Engineer: This site on a Microviridae nonstructural protein sets an isoleucine-rich strand beside helices carrying both acidic and basic side chains. How does a nanobody cover the greasy part while satisfying the polar groups around it?

Target: MEPQRKGIYAVRDLVADYILSGLIMENTDAPAIRAFHDALANPQSMLAQHPKDYVLLDLGEINLDTGVIIGATPIIIATGSSWLEQKERAEL

Starting nanobody: DVQLQESGGGSVQAGGSLTLSCTASGLIYRSDPMGWYRQAPGKERELIATILDDGRTSYKDSVQGRFIITRDNTGDNTKSTVTLQMNRLKPEDTAVYYCNTLFGYPEDLTWGQGTRVTVSS

Predicted starting complex, target first:
Amino acid sequence: MEPQRKGIYAVRDLVADYILSGLIMENTDAPAIRAFHDALANPQSMLAQHPKDYVLLDLGEINLDTGVIIGATPIIIATGSSWLEQKERAEL
Amino acid sequence: DVQLQESGGGSVQAGGSLTLSCTASGLIYRSDPMGWYRQAPGKERELIATILDDGRTSYKDSVQGRFIITRDNTGDNTKSTVTLQMNRLKPEDTAVYYCNTLFGYPEDLTWGQGTRVTVSS
Repeated sequence: MEPQRKGIYAVRDLVADYILSGLIMENTDAPAIRAFHDALANPQSMLAQHPKDYVLLDLGEINLDTGVIIGATPIIIATGSSWLEQKERAEL
Repeated sequence: DVQLQESGGGSVQAGGSLTLSCTASGLIYRSDPMGWYRQAPGKERELIATILDDGRTSYKDSVQGRFIITRDNTGDNTKSTVTLQMNRLKPEDTAVYYCNTLFGYPEDLTWGQGTRVTVSS
């Protein structure tokens, strides 16, 4: 049986003050954070140009059996600023 | 390394209030994004409140409107103090509460002892 739910995540641009198009669906926060970090590390992505401008939000979940989406008040679960700081420390 | 010390926990009746404090040392960055987490018995630790360097906050729905995260950004770059004001407490808020940075993956973070909050009906 397929999993019944996935989390719904998105990236917010703190400078433009809106959510970027493209939702991220992952089972838990950890893979969503990994996907966000991978995007920050990808020089082809806009996130890599200004990593400090972006945060990752948890927006709710989707029931994979029914397609029902249950939204939640967005909570920030990762930041581009923290990723950049961690990356710079590791490269020293 | 970051050293975290949570305090302010205790036992209260439903409807009551508590204020938790978190002192993070070993981090020199008073501007690091910080969060409060909680872990109820038999459950995974969950992030419930965040505060960014510019003061923006966010909350899980289960605590939105009842909990307030704040940060003391005064003076000392060797310490960061973050506070969680918890109002209208419910029995489901019973948990050990932890603070940490939003630095890296949650599973890679070094955790303090936490502070226990028990809310009786």

Analyst: Every structure and binding effect here is a computer prediction, with nothing measured. Numbering is sequential along each chain, not an antibody scheme. Initially, the binder's CDR2 and nearby framework lie along target Ile75 to Ile77, while CDR1 and CDR3 reach the helices. Each trial mutates the parent sequence, the best binder so far.

Engineer: The first trial pairs p.Thr50Ile with p.Gly104Pro. Thr50 in CDR2 rests on target Ile75, and Gly104 in CDR3 grazes target His37 and Gln86. Does the binder stick better?

Analyst: No, predicted binding is worse, so the parent stays. The variant has no reliable pose. Isoleucine may crowd the strand, or proline may restrict the loop.

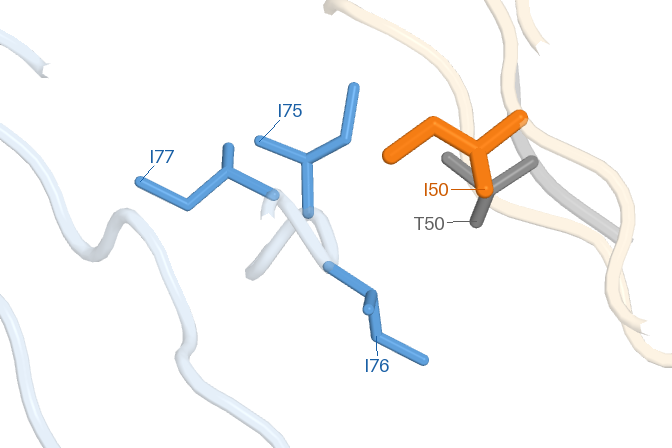
Position 50 in p.Thr50Ile near target Ile75, Ile76 and Ile77, with the old side chain gray, the new one orange and the target blue. In every panel, a dashed line is a polar contact in that particular model; the description keeps to bonds found in a majority of the models.

Engineer: In CDR1, Leu27 brushes target Arg89 and Pro33 sits against target Thr79. Do p.Leu27Asp and p.Pro33Ala give better affinity?

Analyst: Yes, predicted affinity is far better, and both carry forward. Asp27 makes a backbone hydrogen bond to target Arg89, while Ala33 only skims target Thr79 and Ser82. Binder Asp32 gains hydrogen bonds to those two and packs on target Ser81. Removing proline may let the loop settle, though neither mutation is isolated.

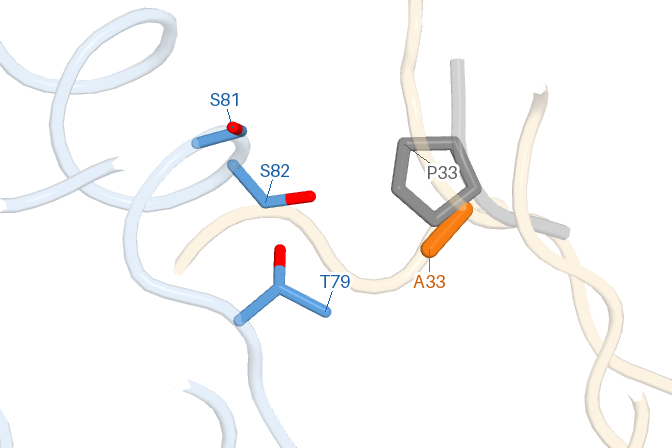
The p.Pro33Ala site beside target Thr79, Ser81 and Ser82.

Engineer: Ser31 in CDR1 barely reaches target Glu85, and Tyr59 in CDR2 skims target Thr73 to Ile75. True or false: p.Ser31Arg with p.Tyr59Met would outperform the parent.

Analyst: False, it is predicted to underperform, and is dropped. Both new residues remain marginal, but binder Asp32 loses its hydrogen bonds to target Thr79 and Ser82, and binder Phe103 leaves target Glu85. The damage seems indirect.

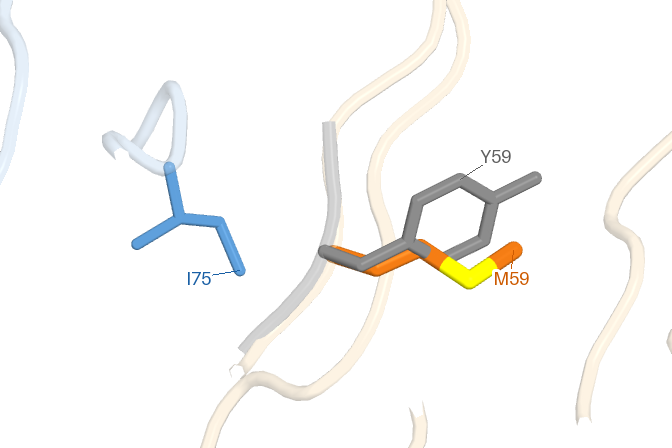
The p.Tyr59Met site beside target Ile75.

Engineer: Tyr29 in CDR1 grazes target Glu85 and Arg89, and Tyr105 in CDR3 packs on target Ile33, Arg34 and His37. Would you expect p.Tyr29Gln with p.Tyr105Asp to help engagement?

Analyst: No, modelled engagement seems unaffected, so the parent stands. Gln29 barely meets target Arg89, and binder Lys60 comes off target Ile75. Asp105 forms a salt bridge with target Arg34, which may offset the lost aromatic packing.

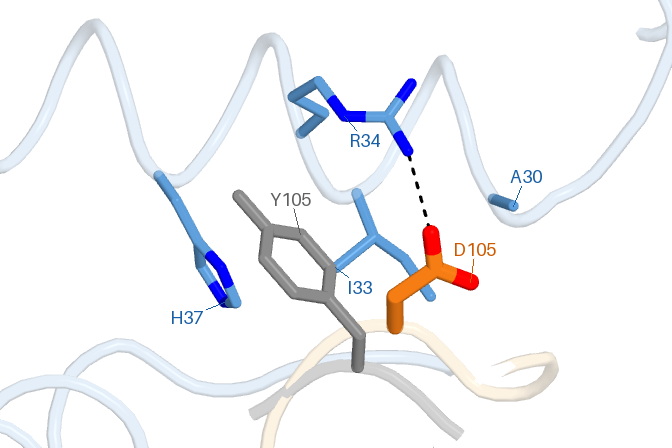
The p.Tyr105Asp site with target Ala30, Ile33, Arg34 and His37.

Engineer: Take p.Tyr29Met, at that same light contact, with p.Ser58Gly. Ser58 in CDR2 packs on target Ile75 and hydrogen-bonds to the backbone of target Ile76. Is the pair likely to hurt?

Analyst: Yes, it is predicted to hurt badly, and is discarded. No dependable pose emerges. Glycine removes a hydroxyl and loosens the backbone, perhaps weakening the hold on the strand, but Met29 may contribute.

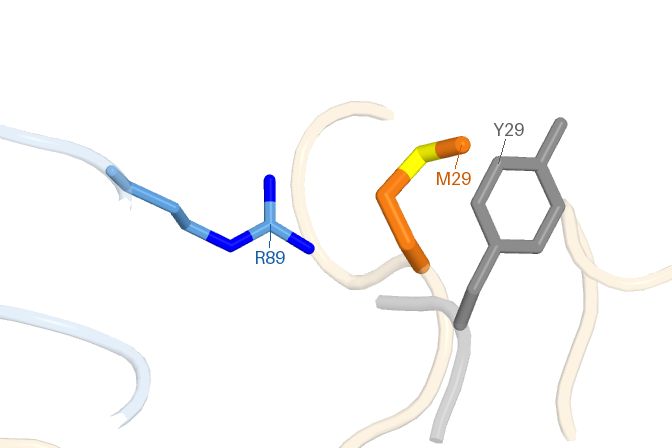
The p.Tyr29Met site near target Arg89.

Engineer: Next come p.Ser31Lys and p.Phe103Pro. Ser31 hardly touches target Glu85, while Phe103 in CDR3 lies against target Ser82, Glu85 and Gln86. Does binding improve?

Analyst: Yes, predicted binding improves, making this the parent. Lys31 packs on target Glu85, and Pro103 on target Ile33. Binder Leu102 gains target Ala78, while binder Tyr105 gains target Trp83 and a backbone hydrogen bond to target Gln86. Binder Asp32 gives up its contacts at target Thr79, Ser81 and Ser82. Proline plausibly reshapes CDR3, but the credit belongs to the pair.

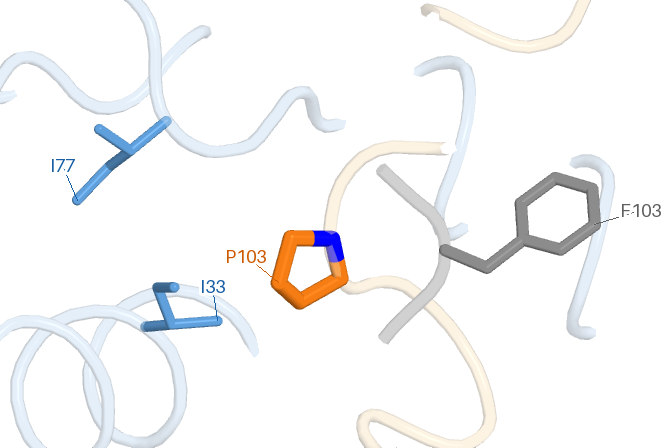
The p.Phe103Pro site near target Ile33 and Ile77, with the old binder laid onto the new pose.

Engineer: Tyr29 now packs on target Arg89, and Lys31 on target Glu85. Do p.Tyr29Phe and p.Lys31Asn raise affinity?

Analyst: No, computed affinity is about equal, and neither is kept. Phe29 has no stable contact, while Asn31 still packs on target Glu85. Apparently neither the tyrosine hydroxyl nor the lysine charge is essential.

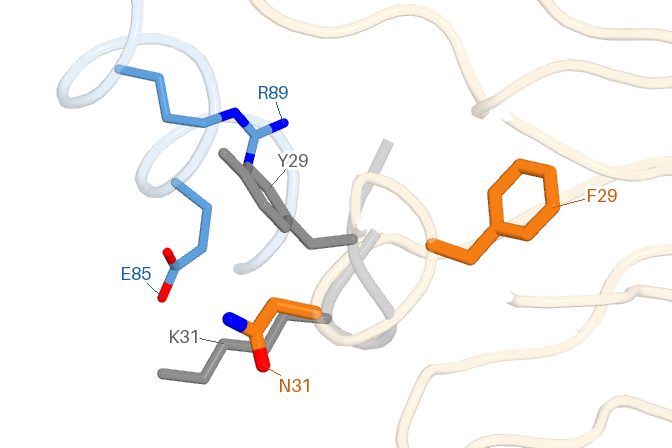
The p.Lys31Asn and p.Tyr29Phe sites with target Glu85 and Arg89.

Engineer: Asp32 in CDR1 now forms a salt bridge with target Arg89. Thr50 packs on target Ile76 and hydrogen-bonds to its backbone. True or false: p.Asp32Asn with p.Thr50Tyr would beat the parent.

Analyst: False, it is predicted to fall far short, so the parent holds. The variant cannot be placed with confidence. Asparagine lacks the charge for a salt bridge, and tyrosine may be too bulky against the strand. Either could be responsible.

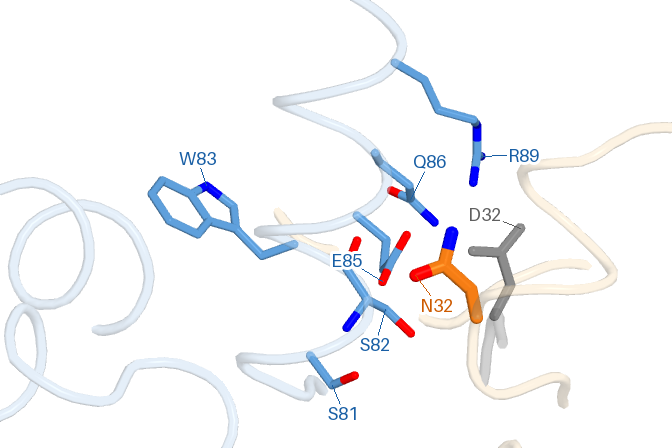
The p.Asp32Asn site near target Ser82, Glu85, Gln86 and Arg89, with the variant laid onto the earlier pose.

Engineer: Asp27 has its backbone hydrogen bond to target Arg89, and Lys31 rests on target Glu85. Should p.Asp27Leu with p.Lys31Asn help engagement?

Analyst: No, predicted engagement is much the same, and the parent stays. Asn31 packs on and hydrogen-bonds to target Glu85. Leu27 keeps the backbone bond, which needs no particular side chain. That hints that Ala33 matters more in the earlier CDR1 gain, although the surroundings have changed.

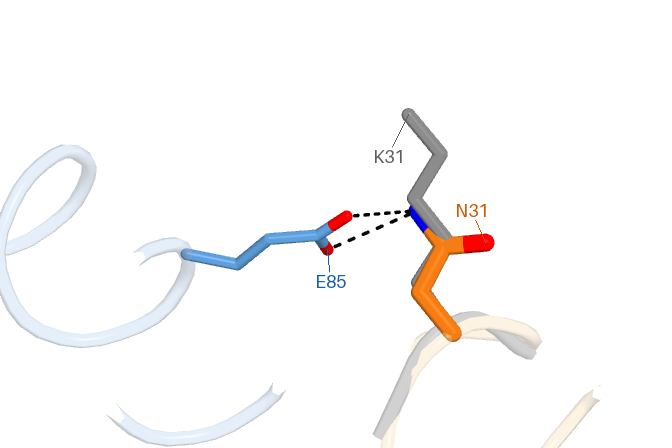
The p.Lys31Asn site beside target Glu85.

Engineer: Thr50 holds target Ile76, and Gly104 lightly touches target His37, Trp83 and Gln86. Are p.Thr50Asp and p.Gly104Lys likely to hurt the interaction?

Analyst: Yes, the predicted harm is large, and both are dropped. There is no trustworthy pose. Aspartate would put a charge against a hydrophobic strand, and lysine may not fit between the helices.

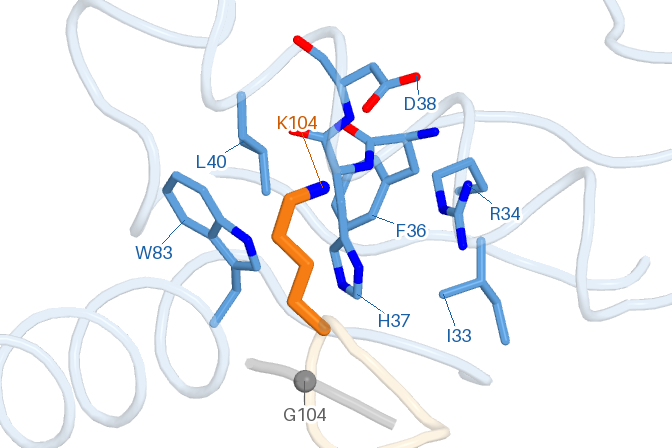
The p.Gly104Lys site near target Ile33, Arg34, His37 and Trp83, with the variant laid onto the earlier pose.

Engineer: What about p.Asp32Ser, at the salt bridge to target Arg89, with p.Gly104Phe, where glycine skims the helices? Does that stick better?

Analyst: No, predicted binding is far worse, leaving the parent unchanged. Ser32 only brushes target Ser82 and Gln86. Phe104 packs on target Trp83, Gln86 and Lys87, with backbone hydrogen bonds to target His37 and Gln86, and binder Ile28 reaches target Arg89. But binder Tyr105 loses target Trp83 and Gln86. The new contacts apparently cannot repay that displacement and the missing salt bridge.

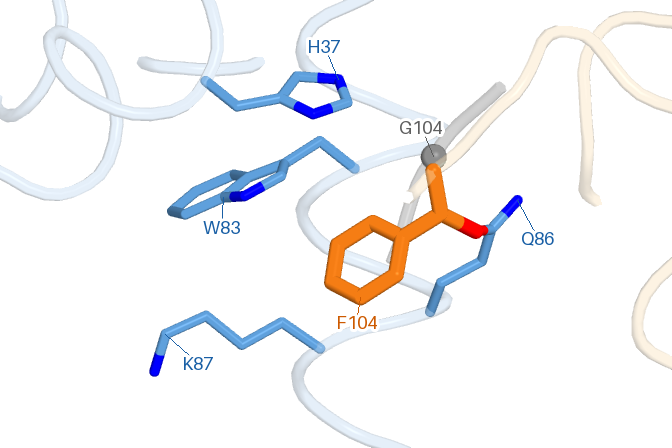
The p.Gly104Phe site with target His37, Trp83, Gln86 and Lys87.

Engineer: Arg30 in CDR1 has no consistent target contact, and Thr101 in CDR3 just reaches target Gln86. Do p.Arg30Asn and p.Thr101Asn give better affinity?

Analyst: Yes, predicted affinity is better, and this becomes the parent. Asn30 still makes no lasting contact, and Asn101 only grazes target Gln86. The contacts do not explain the gain.

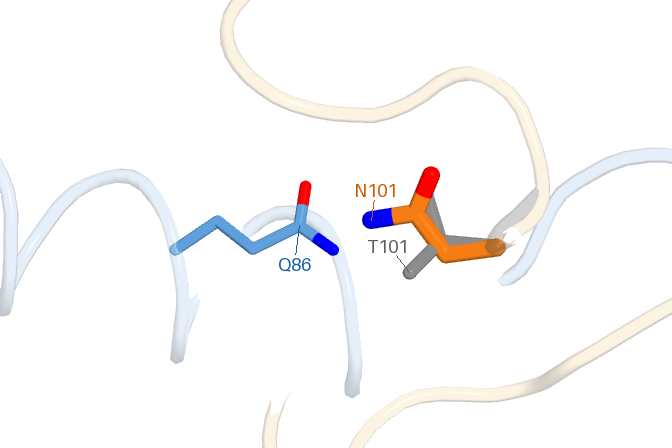
The p.Thr101Asn site near target Gln86.

Engineer: Pro103 packs on target Ile33. Tyr105 lies against target Trp83, Gln86, Lys87 and Ala90, with a backbone hydrogen bond to Gln86. True or false: p.Pro103Glu with p.Tyr105Phe would outperform the parent.

Analyst: False, it is predicted to underperform by a wide margin, and is set aside. Glu103 moves to target Ser82, Trp83 and Gln86, hydrogen-bonding to the Trp83 backbone. Phe105 has no firm contact, and binder Glu107 loses its salt bridge to target Arg34 and hydrogen bond to target His37. CDR3 seems to rearrange, so the missing hydroxyl alone cannot be blamed.

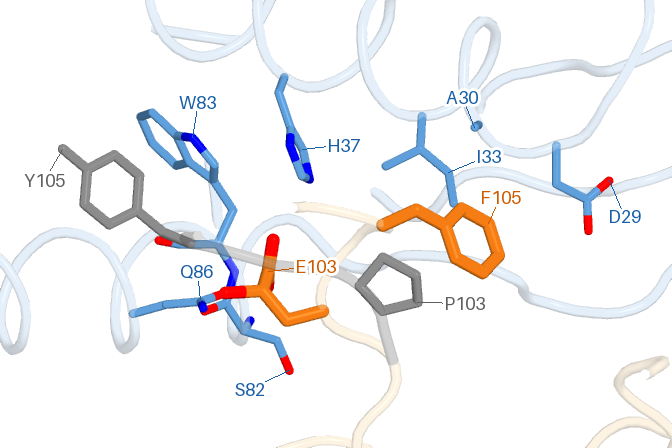
The p.Pro103Glu and p.Tyr105Phe sites with target Ile33, His37, Ser82, Trp83 and Gln86.

Engineer: Tyr29 leans on target Arg89, and Tyr105 on the helix around target Trp83. Would p.Tyr29Arg with p.Tyr105Gln help engagement?

Analyst: No, it is predicted to hinder engagement severely, so neither stays. Arg29 barely meets target Arg89, a like charge, and Gln105 finds no steady partner. Binder Leu102 loses target Ala78, and binder Glu107 loses target Arg34. Position 105 tolerates aspartate in the earlier pose, but in this one its packing probably steadies the loop.

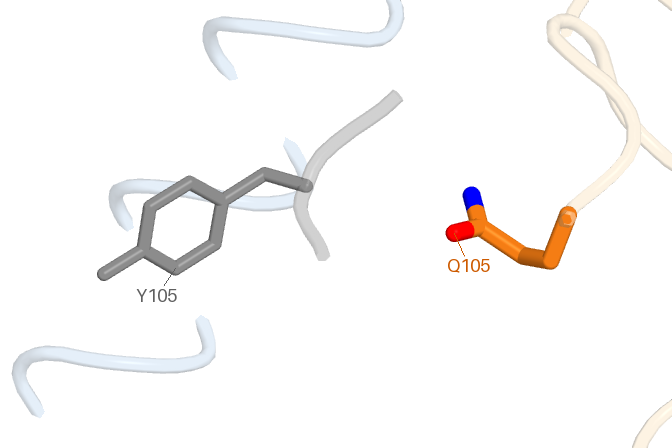
The p.Tyr105Gln site, with the old binder laid onto the new pose and no target residue close enough to draw.

Engineer: Ser58 contacts target Ile75 and the Ile76 backbone, and Tyr105 spans target Trp83, Gln86, Lys87 and Ala90. Is p.Ser58Thr with p.Tyr105Leu likely to hurt?

Analyst: Yes, modelled binding is weaker, and the parent remains. Thr58 keeps serine's contacts and adds packing on target Ile76. Leu105 retains the backbone bond to target Gln86 but packs only on target Trp83, and binder Tyr29 leaves target Arg89. Leucine's smaller footprint is a plausible cause.

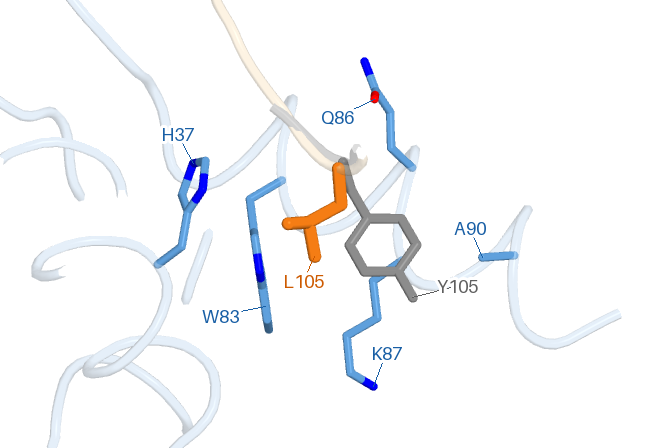
The p.Tyr105Leu site with target His37, Trp83, Gln86, Lys87 and Ala90.

Engineer: Asp32 pairs with target Arg89, and Gly104 grazes target His37, Trp83 and Gln86. Do p.Asp32Ser and p.Gly104Ser make the binder stick better?

Analyst: No, predicted binding is far worse, and both are dropped. Ser32 barely reaches target Ser82. Ser104 packs on and hydrogen-bonds to target Gln86, while binder Tyr105 loses its hold there. Binder Ile28 and Lys31 gain target Glu85, but binder Tyr29 loses target Arg89. Even a small side chain at 104 may disturb the loop, though the lost salt bridge could also explain the outcome.

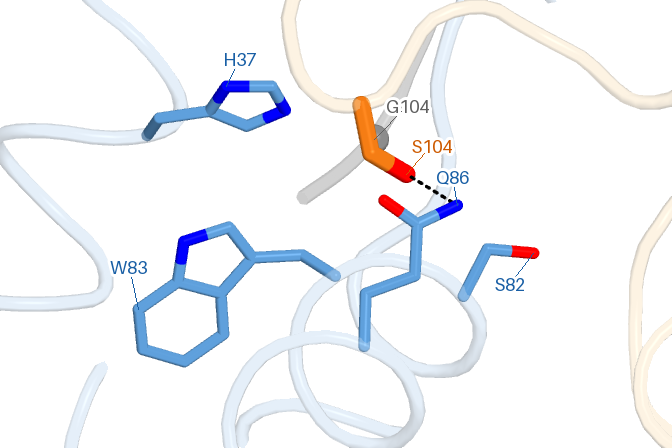
The p.Gly104Ser site with target His37, Ser82, Trp83 and Gln86.

Engineer: Which design comes out best overall?

Analyst: The one carrying p.Leu27Asp, p.Arg30Asn, p.Ser31Lys, p.Pro33Ala, p.Thr101Asn and p.Phe103Pro. It is predicted to bind far better than the start, with a confidently modelled interface.

Final nanobody: DVQLQESGGGSVQAGGSLTLSCTASGDIYNKDAMGWYRQAPGKERELIATILDDGRTSYKDSVQGRFIITRDNTGDNTKSTVTLQMNRLKPEDTAVYYCNNLPGYPEDLTWGQGTRVTVSS

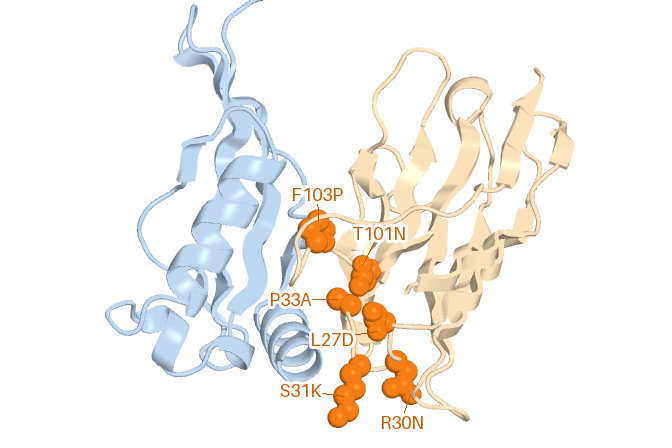
The final complex, with the target pale blue, the binder pale orange and side chains that differ from the start as orange spheres.

Engineer: So what does this target want from a binder?

Analyst: Along target Ile75 to Ala78, the predictions favor hydrophobic packing from binder Leu47, Leu52 and Leu102, with small hydroxyl residues at binder 50 and 58 bonding to the target Ile76 backbone. Binder Lys60 pairs with target Asp58, and binder Asp61 hydrogen-bonds to target Thr73, though neither is varied.

At the helices, they favor acidic binder residues at 32 and 107, facing target Arg89 and Arg34, and alanine at binder 33, whose backbone bonds to target Ser82. In CDR3 they favor Pro103, Gly104 and Tyr105, with the proline on target Ile33 and the tyrosine across target Trp83 to Ala90. Binder positions 27 and 31 look more forgiving.

They disfavor neutralizing binder 32, putting bulk or charge at 50, glycine at 58, any tested side chain at 104, and replacing Tyr105 once it lies against target Trp83. Each warning rests on paired mutations, so individual blame remains an inference.